Q: The target is a penicillinase repressor family protein from Actinomycetes.

Target sequence: MTSARSPQRTTTPEPASGFPTADDSTESDESLRESVQKISIGLYAFLASTRRLGERPNARMDISQSEMEVLHFISTHPGCGVSDIARLRFLRPSNVSATVRRLLDNGLIERENNAKDRRAQNLYVSSDGETLLEQLIDHWGALVYEIVRTMSQKDVRALIKALPSLLKLAEHSESYVEEHQRRQEPF

Starting binder: MSREERRRERRERRREYRERVRRFRERAEELLEEAEELLDEIDENGGGDDGDEKLFQVGKILFYVLYELPLYLEELFMMLMEDILDDE

A: Every structure and change in binding described here is a computational model's prediction, not an observation.

Q: What does p.Arg25Ala + p.Tyr67Phe do to the binder?

A: Arg25 lies against target Leu167 and Lys168 and forms a salt bridge with Glu171, while Tyr67 touches target His72. By the model, this mutant is less likely to bind, so the starting design remains the parent. Ala25 reaches only target Leu167, whereas Phe67 keeps its contact. The lost salt bridge is a plausible cause, though the swaps come together.

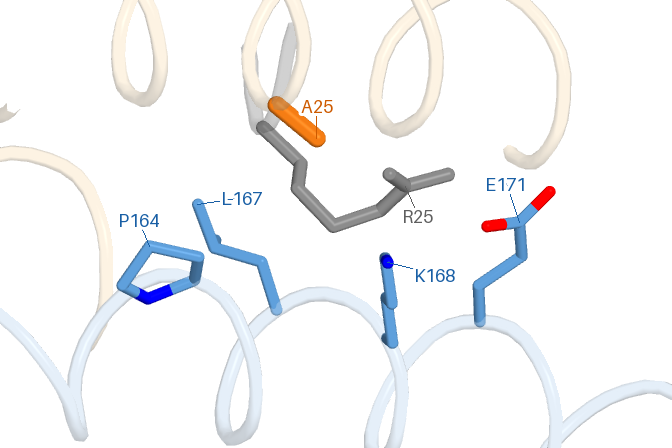
The binder's p.Arg25Ala swap, old side chain gray and new orange, with target Pro164, Leu167, Lys168 and Glu171 in blue. Only one of the repeated predictions is pictured each time, with dashes for its possible hydrogen bonds; the text goes by what most predictions agree on, which may be fewer bonds.

Q: How about p.Glu29Ile + p.Val65Trp?

A: Glu29 rests on target Pro164, and Val65 on target Leu163. Binding becomes less likely in the model, and the parent stays. The mutant cannot be placed reliably on the target, so its contacts are unknown. Tryptophan may be too bulky for the space valine fills.

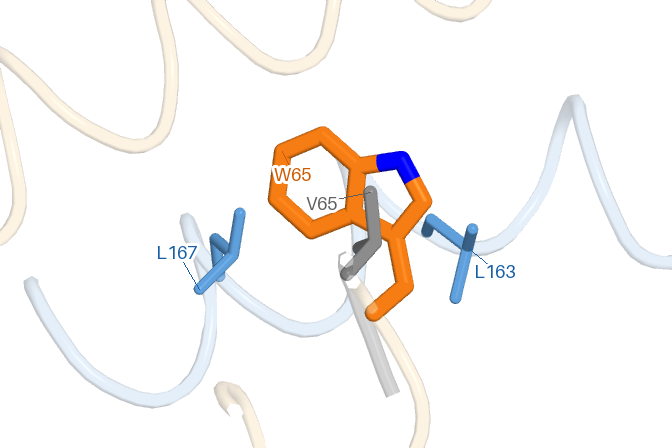
The p.Val65Trp swap beside target Leu163 and Leu167.

Q: And p.Leu69His alone?

A: Leu69, in the binder's second helix, nestles against target Leu166 and Leu167. The model rates the mutant less likely to bind. His69 still touches both leucines and hydrogen-bonds to their backbone, but that probably fails to repay the cost of putting a polar ring in a greasy patch.

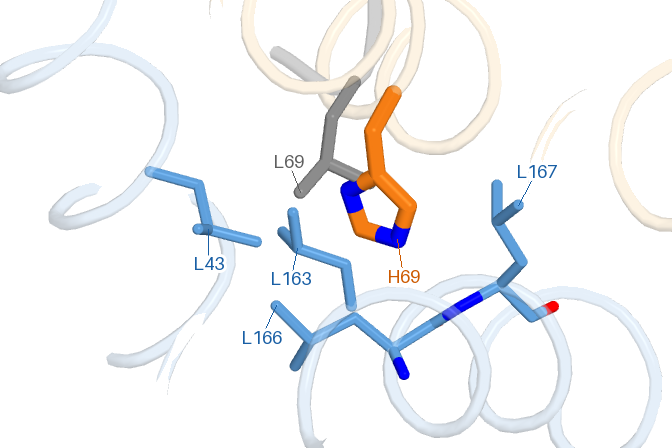
The p.Leu69His swap among target Leu43, Leu163, Leu166 and Leu167.

Q: What happens with p.Arg18Tyr + p.Leu55Val?

A: Arg18 forms salt bridges with target Glu174 and Glu178, and Leu55 contacts target Tyr145 and Val148. The predicted chance of binding falls. Tyr18 lies along target Ser173, Glu174 and Val177 without pairing charges, and the shorter Val55 no longer reaches target Val148. Binder Arg14 also loses its bridge to target Glu174. Any of these losses could contribute.

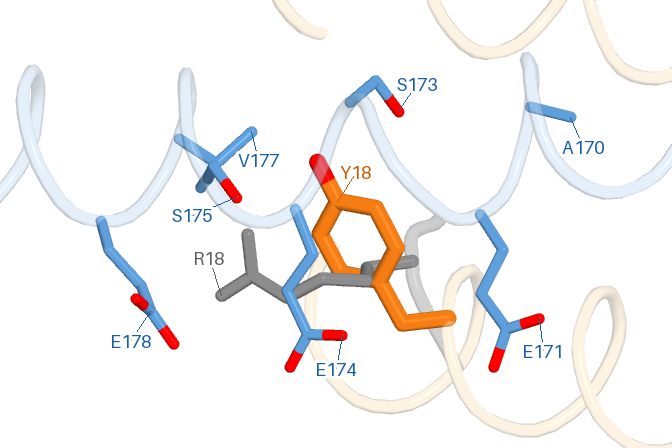
The p.Arg18Tyr swap near target Ser173, Glu174, Val177 and Glu178.

Q: What about p.Asp43Glu + p.Phe56Tyr?

A: Asp43 hydrogen-bonds to target Gln153 and pairs with Arg157; Phe56 sits against target Asp138, Ala142 and Tyr145. The model finds binding about as likely as before, so neither swap is kept. Glu43 retains the salt bridge but loses the hydrogen bond, while Tyr56 gains one to the backbone of target Asp138. These conservative changes may simply balance.

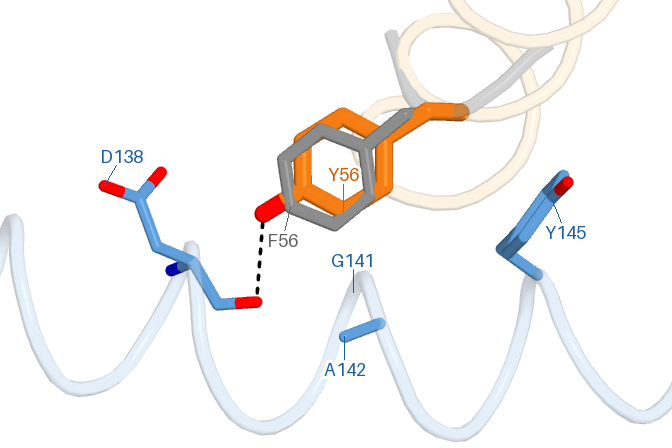
The p.Phe56Tyr swap with target Asp138, Gly141, Ala142 and Tyr145.

Q: How does p.Lys60His + p.Leu73Ile fare?

A: Lys60 touches target Ile137 and makes a salt bridge with Asp138; Leu73 only grazes target Leu43 and Ala170. The modelled likelihood of binding hardly moves, and the parent stands. His60 meets target Ile137 and Gly141 and hydrogen-bonds to the Asp138 backbone, perhaps compensating for the lost bridge. Ile73 remains marginal.

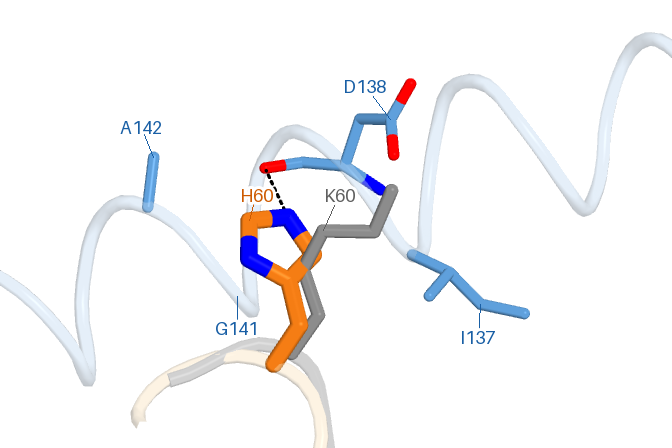
The p.Lys60His swap beside target Ile137, Asp138 and Gly141.

Q: And p.Asp40Lys + p.Gly59Ile?

A: Asp40 pairs with target Arg157, and Gly59 just brushes target Gly141, Val144 and Tyr145. This mutant is far less likely to bind, by the model. No dependable arrangement of the complex emerges, so explanations are tentative. Lysine could repel the arginine, and isoleucine could wedge apart helices that glycine lets approach closely.

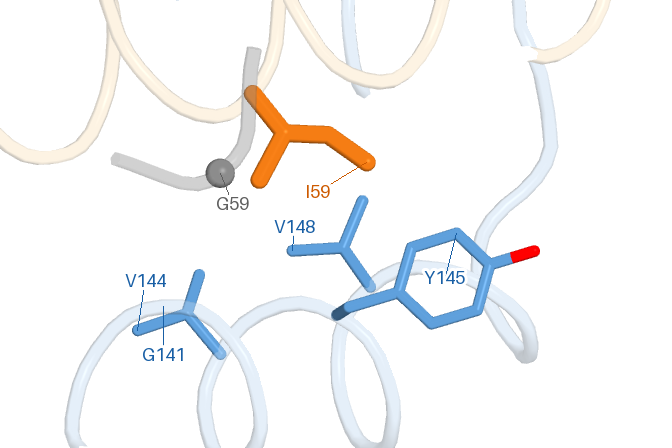
The p.Gly59Ile swap facing target Gly141, Val144, Tyr145 and Val148.

Q: What comes of p.Arg20Glu + p.Glu36Leu?

A: In the binder's first helix, Arg20 leans on target Leu88 and Glu36 forms a salt bridge with target Lys161. The model makes this mutant more likely to bind, and it becomes the parent. Glu20 hydrogen-bonds to target His77, while Leu36 settles against target Arg157, Ile160 and Lys161. Arginine and lysine have long hydrocarbon stems, so this charged-looking patch may suit leucine. Neither swap can be credited alone.

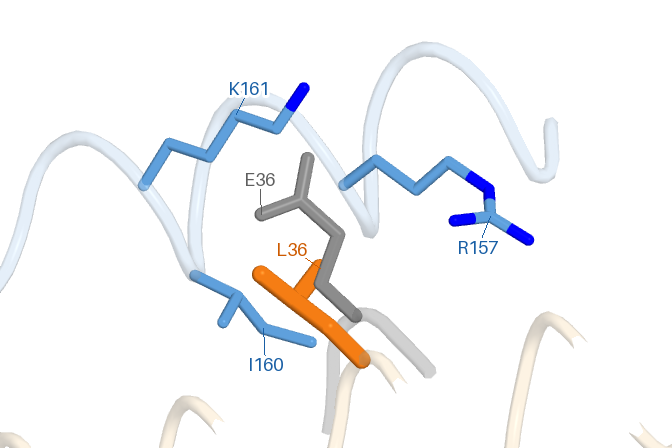
The p.Glu36Leu swap with target Arg157, Ile160 and Lys161.

Q: What does p.Arg25Val + p.Leu36Lys do to that parent?

A: Arg25 contacts target Leu167 and Lys168 and pairs with Glu171; Leu36 covers the patch around target Ile160. Predicted binding becomes much less likely. Val25 touches target Leu167 and Glu171 but cannot form a salt bridge, and Lys36 only skims target Arg157 and Ile160. Both the missing bridge and a positive charge beside basic target residues could hurt.

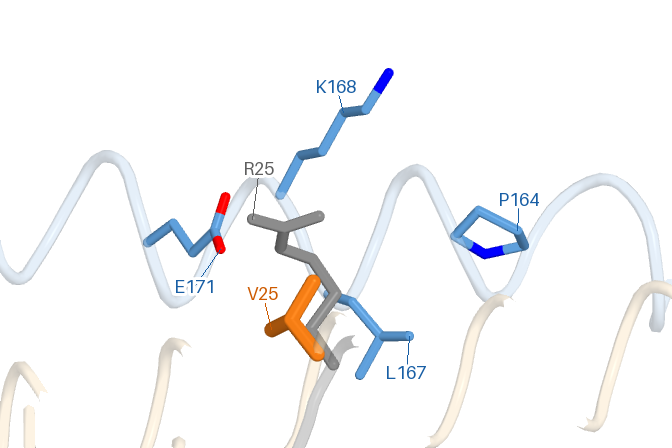
The p.Arg25Val swap near target Leu167, Lys168 and Glu171.

Q: How about p.Arg14Tyr + p.Leu39Glu?

A: Arg14 pairs with target Glu174. Leu39 lies against target Arg157 and makes backbone hydrogen bonds to it and Gln153. The model puts the chance of binding far lower. Tyr14 finds target Val177, His180 and Gln181 but gives up the salt bridge; Glu39 still touches target Arg157 but loses the hydrogen bonds. The new contacts apparently cannot replace the old ones.

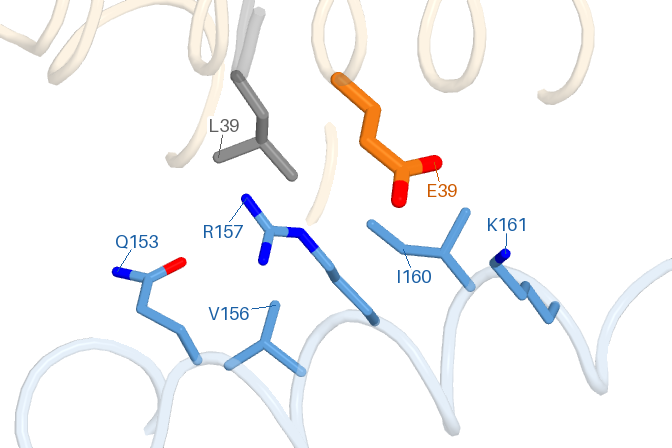
The p.Leu39Glu swap beside target Gln153, Val156, Arg157 and Ile160.

Q: And p.Tyr17Asn + p.Asp52Arg?

A: Tyr17 contacts target Phe90 and Glu174, while Asp52 scarcely reaches target Tyr145. By the model, binding is about equally likely, and the parent is retained. Asn17 trades the aromatic contact for a hydrogen bond to target Glu174, possibly an even exchange. Arg52 stays at the fringe, where reversing the charge may matter little.

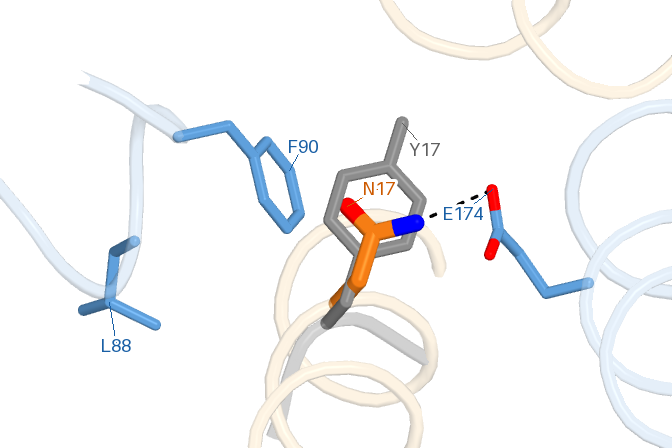
The p.Tyr17Asn swap with target Leu88, Phe90 and Glu174.

Q: What does p.Tyr67Phe do by itself?

A: In this parent, Tyr67 rests against target Met68. The predicted likelihood of binding is essentially unchanged, so tyrosine stays. Phe67 touches target His72 instead, and the hydroxyl seems dispensable. That points to p.Arg25Ala as the costly swap in the first mutant, although the parent differs.

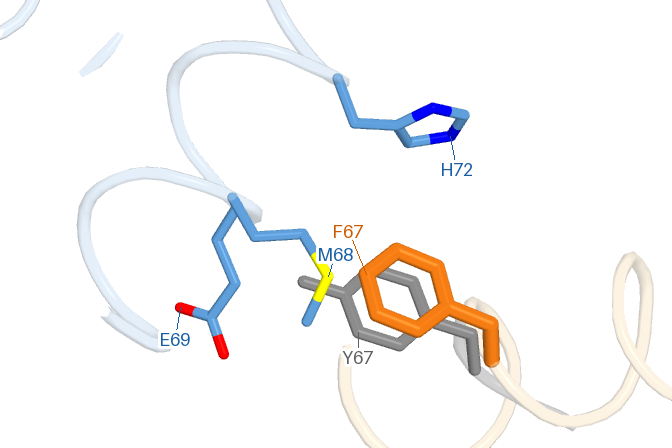
The p.Tyr67Phe swap near target Met68, Glu69 and His72.

Q: What about p.Pro70Lys?

A: Pro70 sits within the binder's second helix, touching target Leu47. Binding is more likely, according to the model, and this mutant is the new parent. Lys70 keeps that contact and extends to target Tyr44, without forming a salt bridge. The gain may come from its longer stem, or from removing a proline, which interrupts a helix's backbone hydrogen bonding.

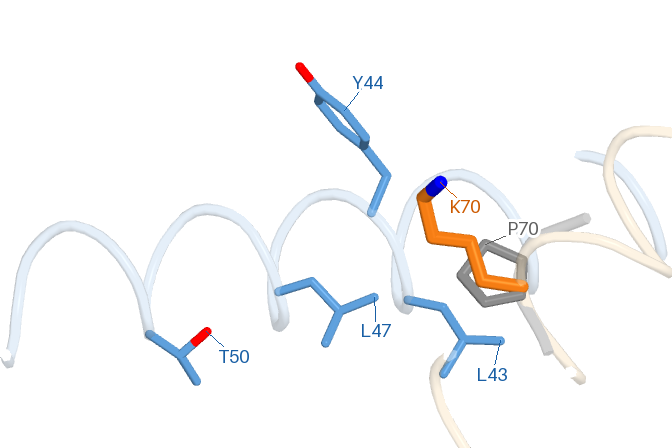
The p.Pro70Lys swap beside target Leu43, Tyr44, Leu47 and Thr50.

Q: How does p.Lys60Arg + p.Leu69Trp turn out?

A: Lys60 touches target Ile137 and pairs with Asp138; Leu69 sits among target Leu43, Leu166 and Leu167. The model judges this mutant less likely to bind. Arg60 adds a salt bridge to target Glu134, and Trp69 meets the same leucines, so the contacts do not explain the decline. Given the histidine result, position 69 may fit leucine better than a rigid ring.

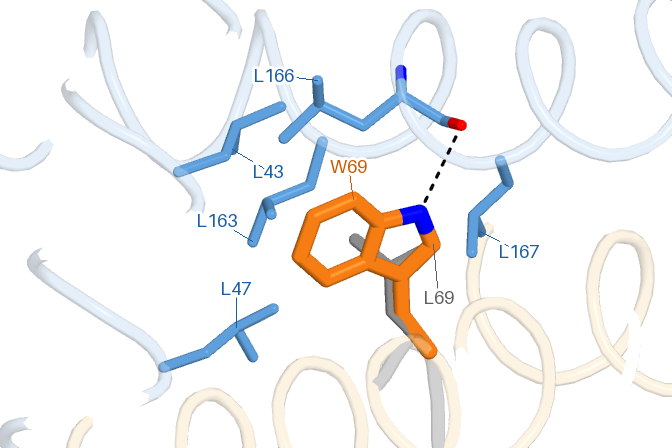
The p.Leu69Trp swap among target Leu43, Leu47, Leu163, Leu166 and Leu167.

Q: And p.Tyr17Trp + p.Asp83Glu?

A: Tyr17 now hydrogen-bonds to the backbone of target Ala170, and Asp83 hardly meets target Gln181. The modelled chance of binding rises, so both swaps join the parent. Trp17 spans target Phe90, Ala170 and Glu174, while Glu83 reaches target Val177 and Gln181. Binder Arg15 also gains a salt bridge with target Glu178. The broader ring and longer acid may each fill a gap, but their contributions cannot be separated.

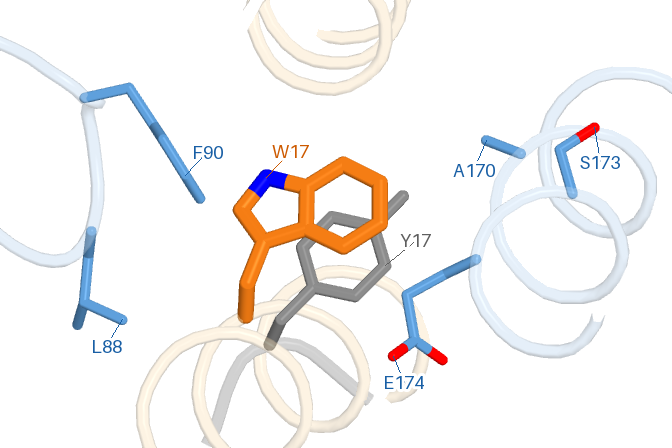
The p.Tyr17Trp swap with target Phe90, Ala170 and Glu174.

Q: What happens with p.Leu32Phe + p.Leu62Phe?

A: Leu32 fits against target Ile160, Leu163 and Pro164, and Leu62 against target Val144 and Leu159. This mutant is far less likely to bind in the model. Phe32 keeps the same neighbours, and Phe62 adds target Val148, Ile160 and Leu163, so the contacts give no clear cause. Perhaps the rings crowd each other over the same stretch of target.

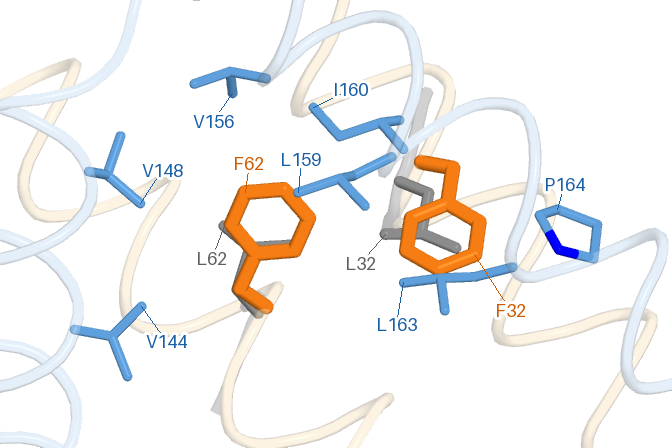
The p.Leu32Phe + p.Leu62Phe swaps near target Val144, Leu159, Ile160 and Leu163.

Q: What about p.Arg25Tyr + p.Phe63Trp?

A: Arg25 lies along target Leu167 and the like-charged Lys168 while pairing with Glu171; Phe63 contacts target Met68 and Trp140. The predicted likelihood of binding drops sharply. Tyr25 touches target Pro164, Leu167 and Lys168, and Trp63 exchanges target Met68 for Val144. As with alanine and valine at position 25, the salt bridge disappears, suggesting a shared cause, though the larger Trp63 may contribute.

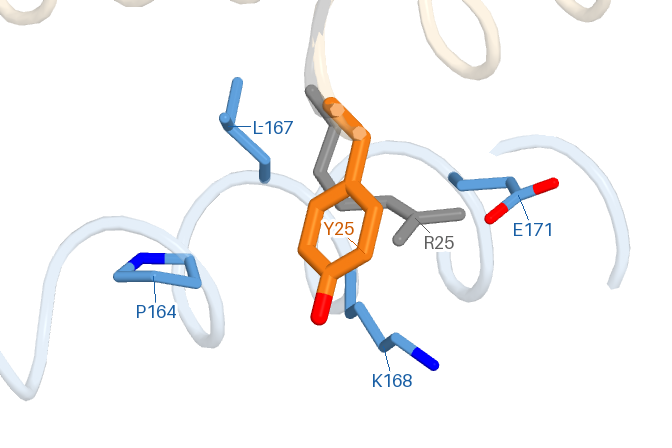
The p.Arg25Tyr swap beside target Pro164, Leu167, Lys168 and Glu171.

Q: And p.Glu20Arg + p.Leu36Glu?

A: These restore the starting residues. Glu20 hydrogen-bonds to target His77 and touches Leu88; Leu36 covers target Arg157, Ile160 and Lys161. By the model, the mutant is less likely to bind, and the parent holds. Arg20 also bonds to target His77, while Glu36 regains its bridge to target Lys161 but leaves Arg157. That hints that leucine's nonpolar cover matters, although the swaps again come together.

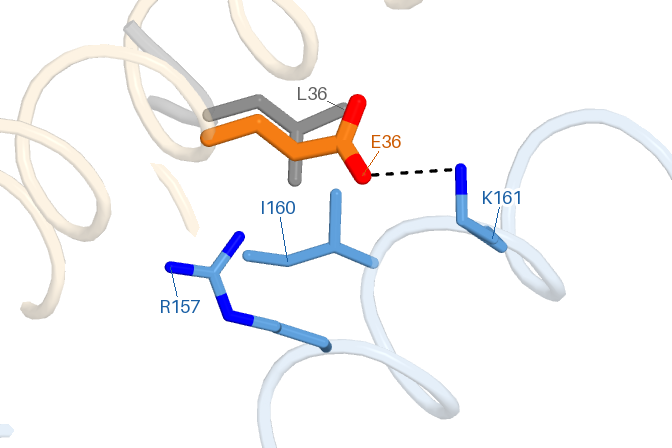
The p.Leu36Glu swap with target Arg157, Ile160 and Lys161.

Q: Which design comes out best overall?

A: The one carrying p.Tyr17Trp + p.Arg20Glu + p.Glu36Leu + p.Pro70Lys + p.Asp83Glu. The model finds it far more likely to bind than the starting binder and is confident of its interface.

Its sequence: MSREERRRERRERRREWREEVRRFRERAEELLEEALELLDEIDENGGGDDGDEKLFQVGKILFYVLYELKLYLEELFMMLMEEILDDE

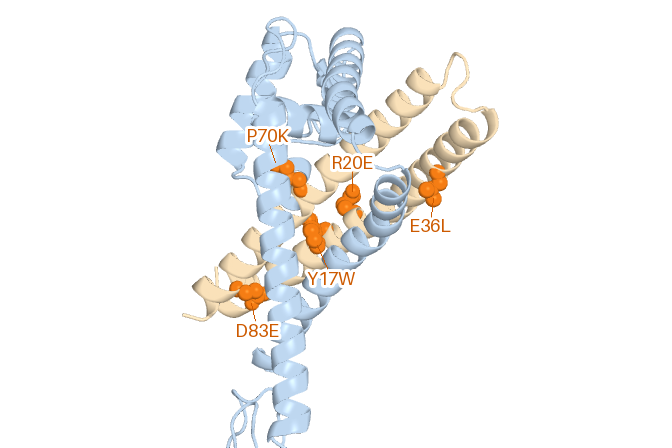
The whole final complex, target pale blue and binder pale orange, with side chains that differ from the start as orange spheres.

Q: So what does this target want from a binder?

A: The predictions favor a nonpolar core of moderately sized side chains. Binder Leu32, Leu36, Leu62, Val65 and Leu69 cover the target surface formed by Val144, Leu159, Ile160, Leu163, Leu166 and Leu167. Aromatic rings flank it, with Phe56 at target Tyr145, Phe63 at target Trp140, and Trp17 at target Phe90.

Around that core, they favor matched charges: Arg25 for target Glu171, Arg14 and Arg18 for target Glu174, and Asp40 and Asp43 for target Arg157, which binder Leu39 also touches. The preferred design sets Glu20 by target His77 and Glu83 by target Gln181. Lysine in place of proline at binder position 70 is the only gain traced to a single swap; most other preferences are inferred from pairs.

The predictions argue against rings at binder position 69, extra bulk at 32 and 62 together, charged residues at 36 or 39, and losing the arginine salt bridges. More tentatively, they favor keeping positions 59 and 65 small and avoiding a positive charge at 40.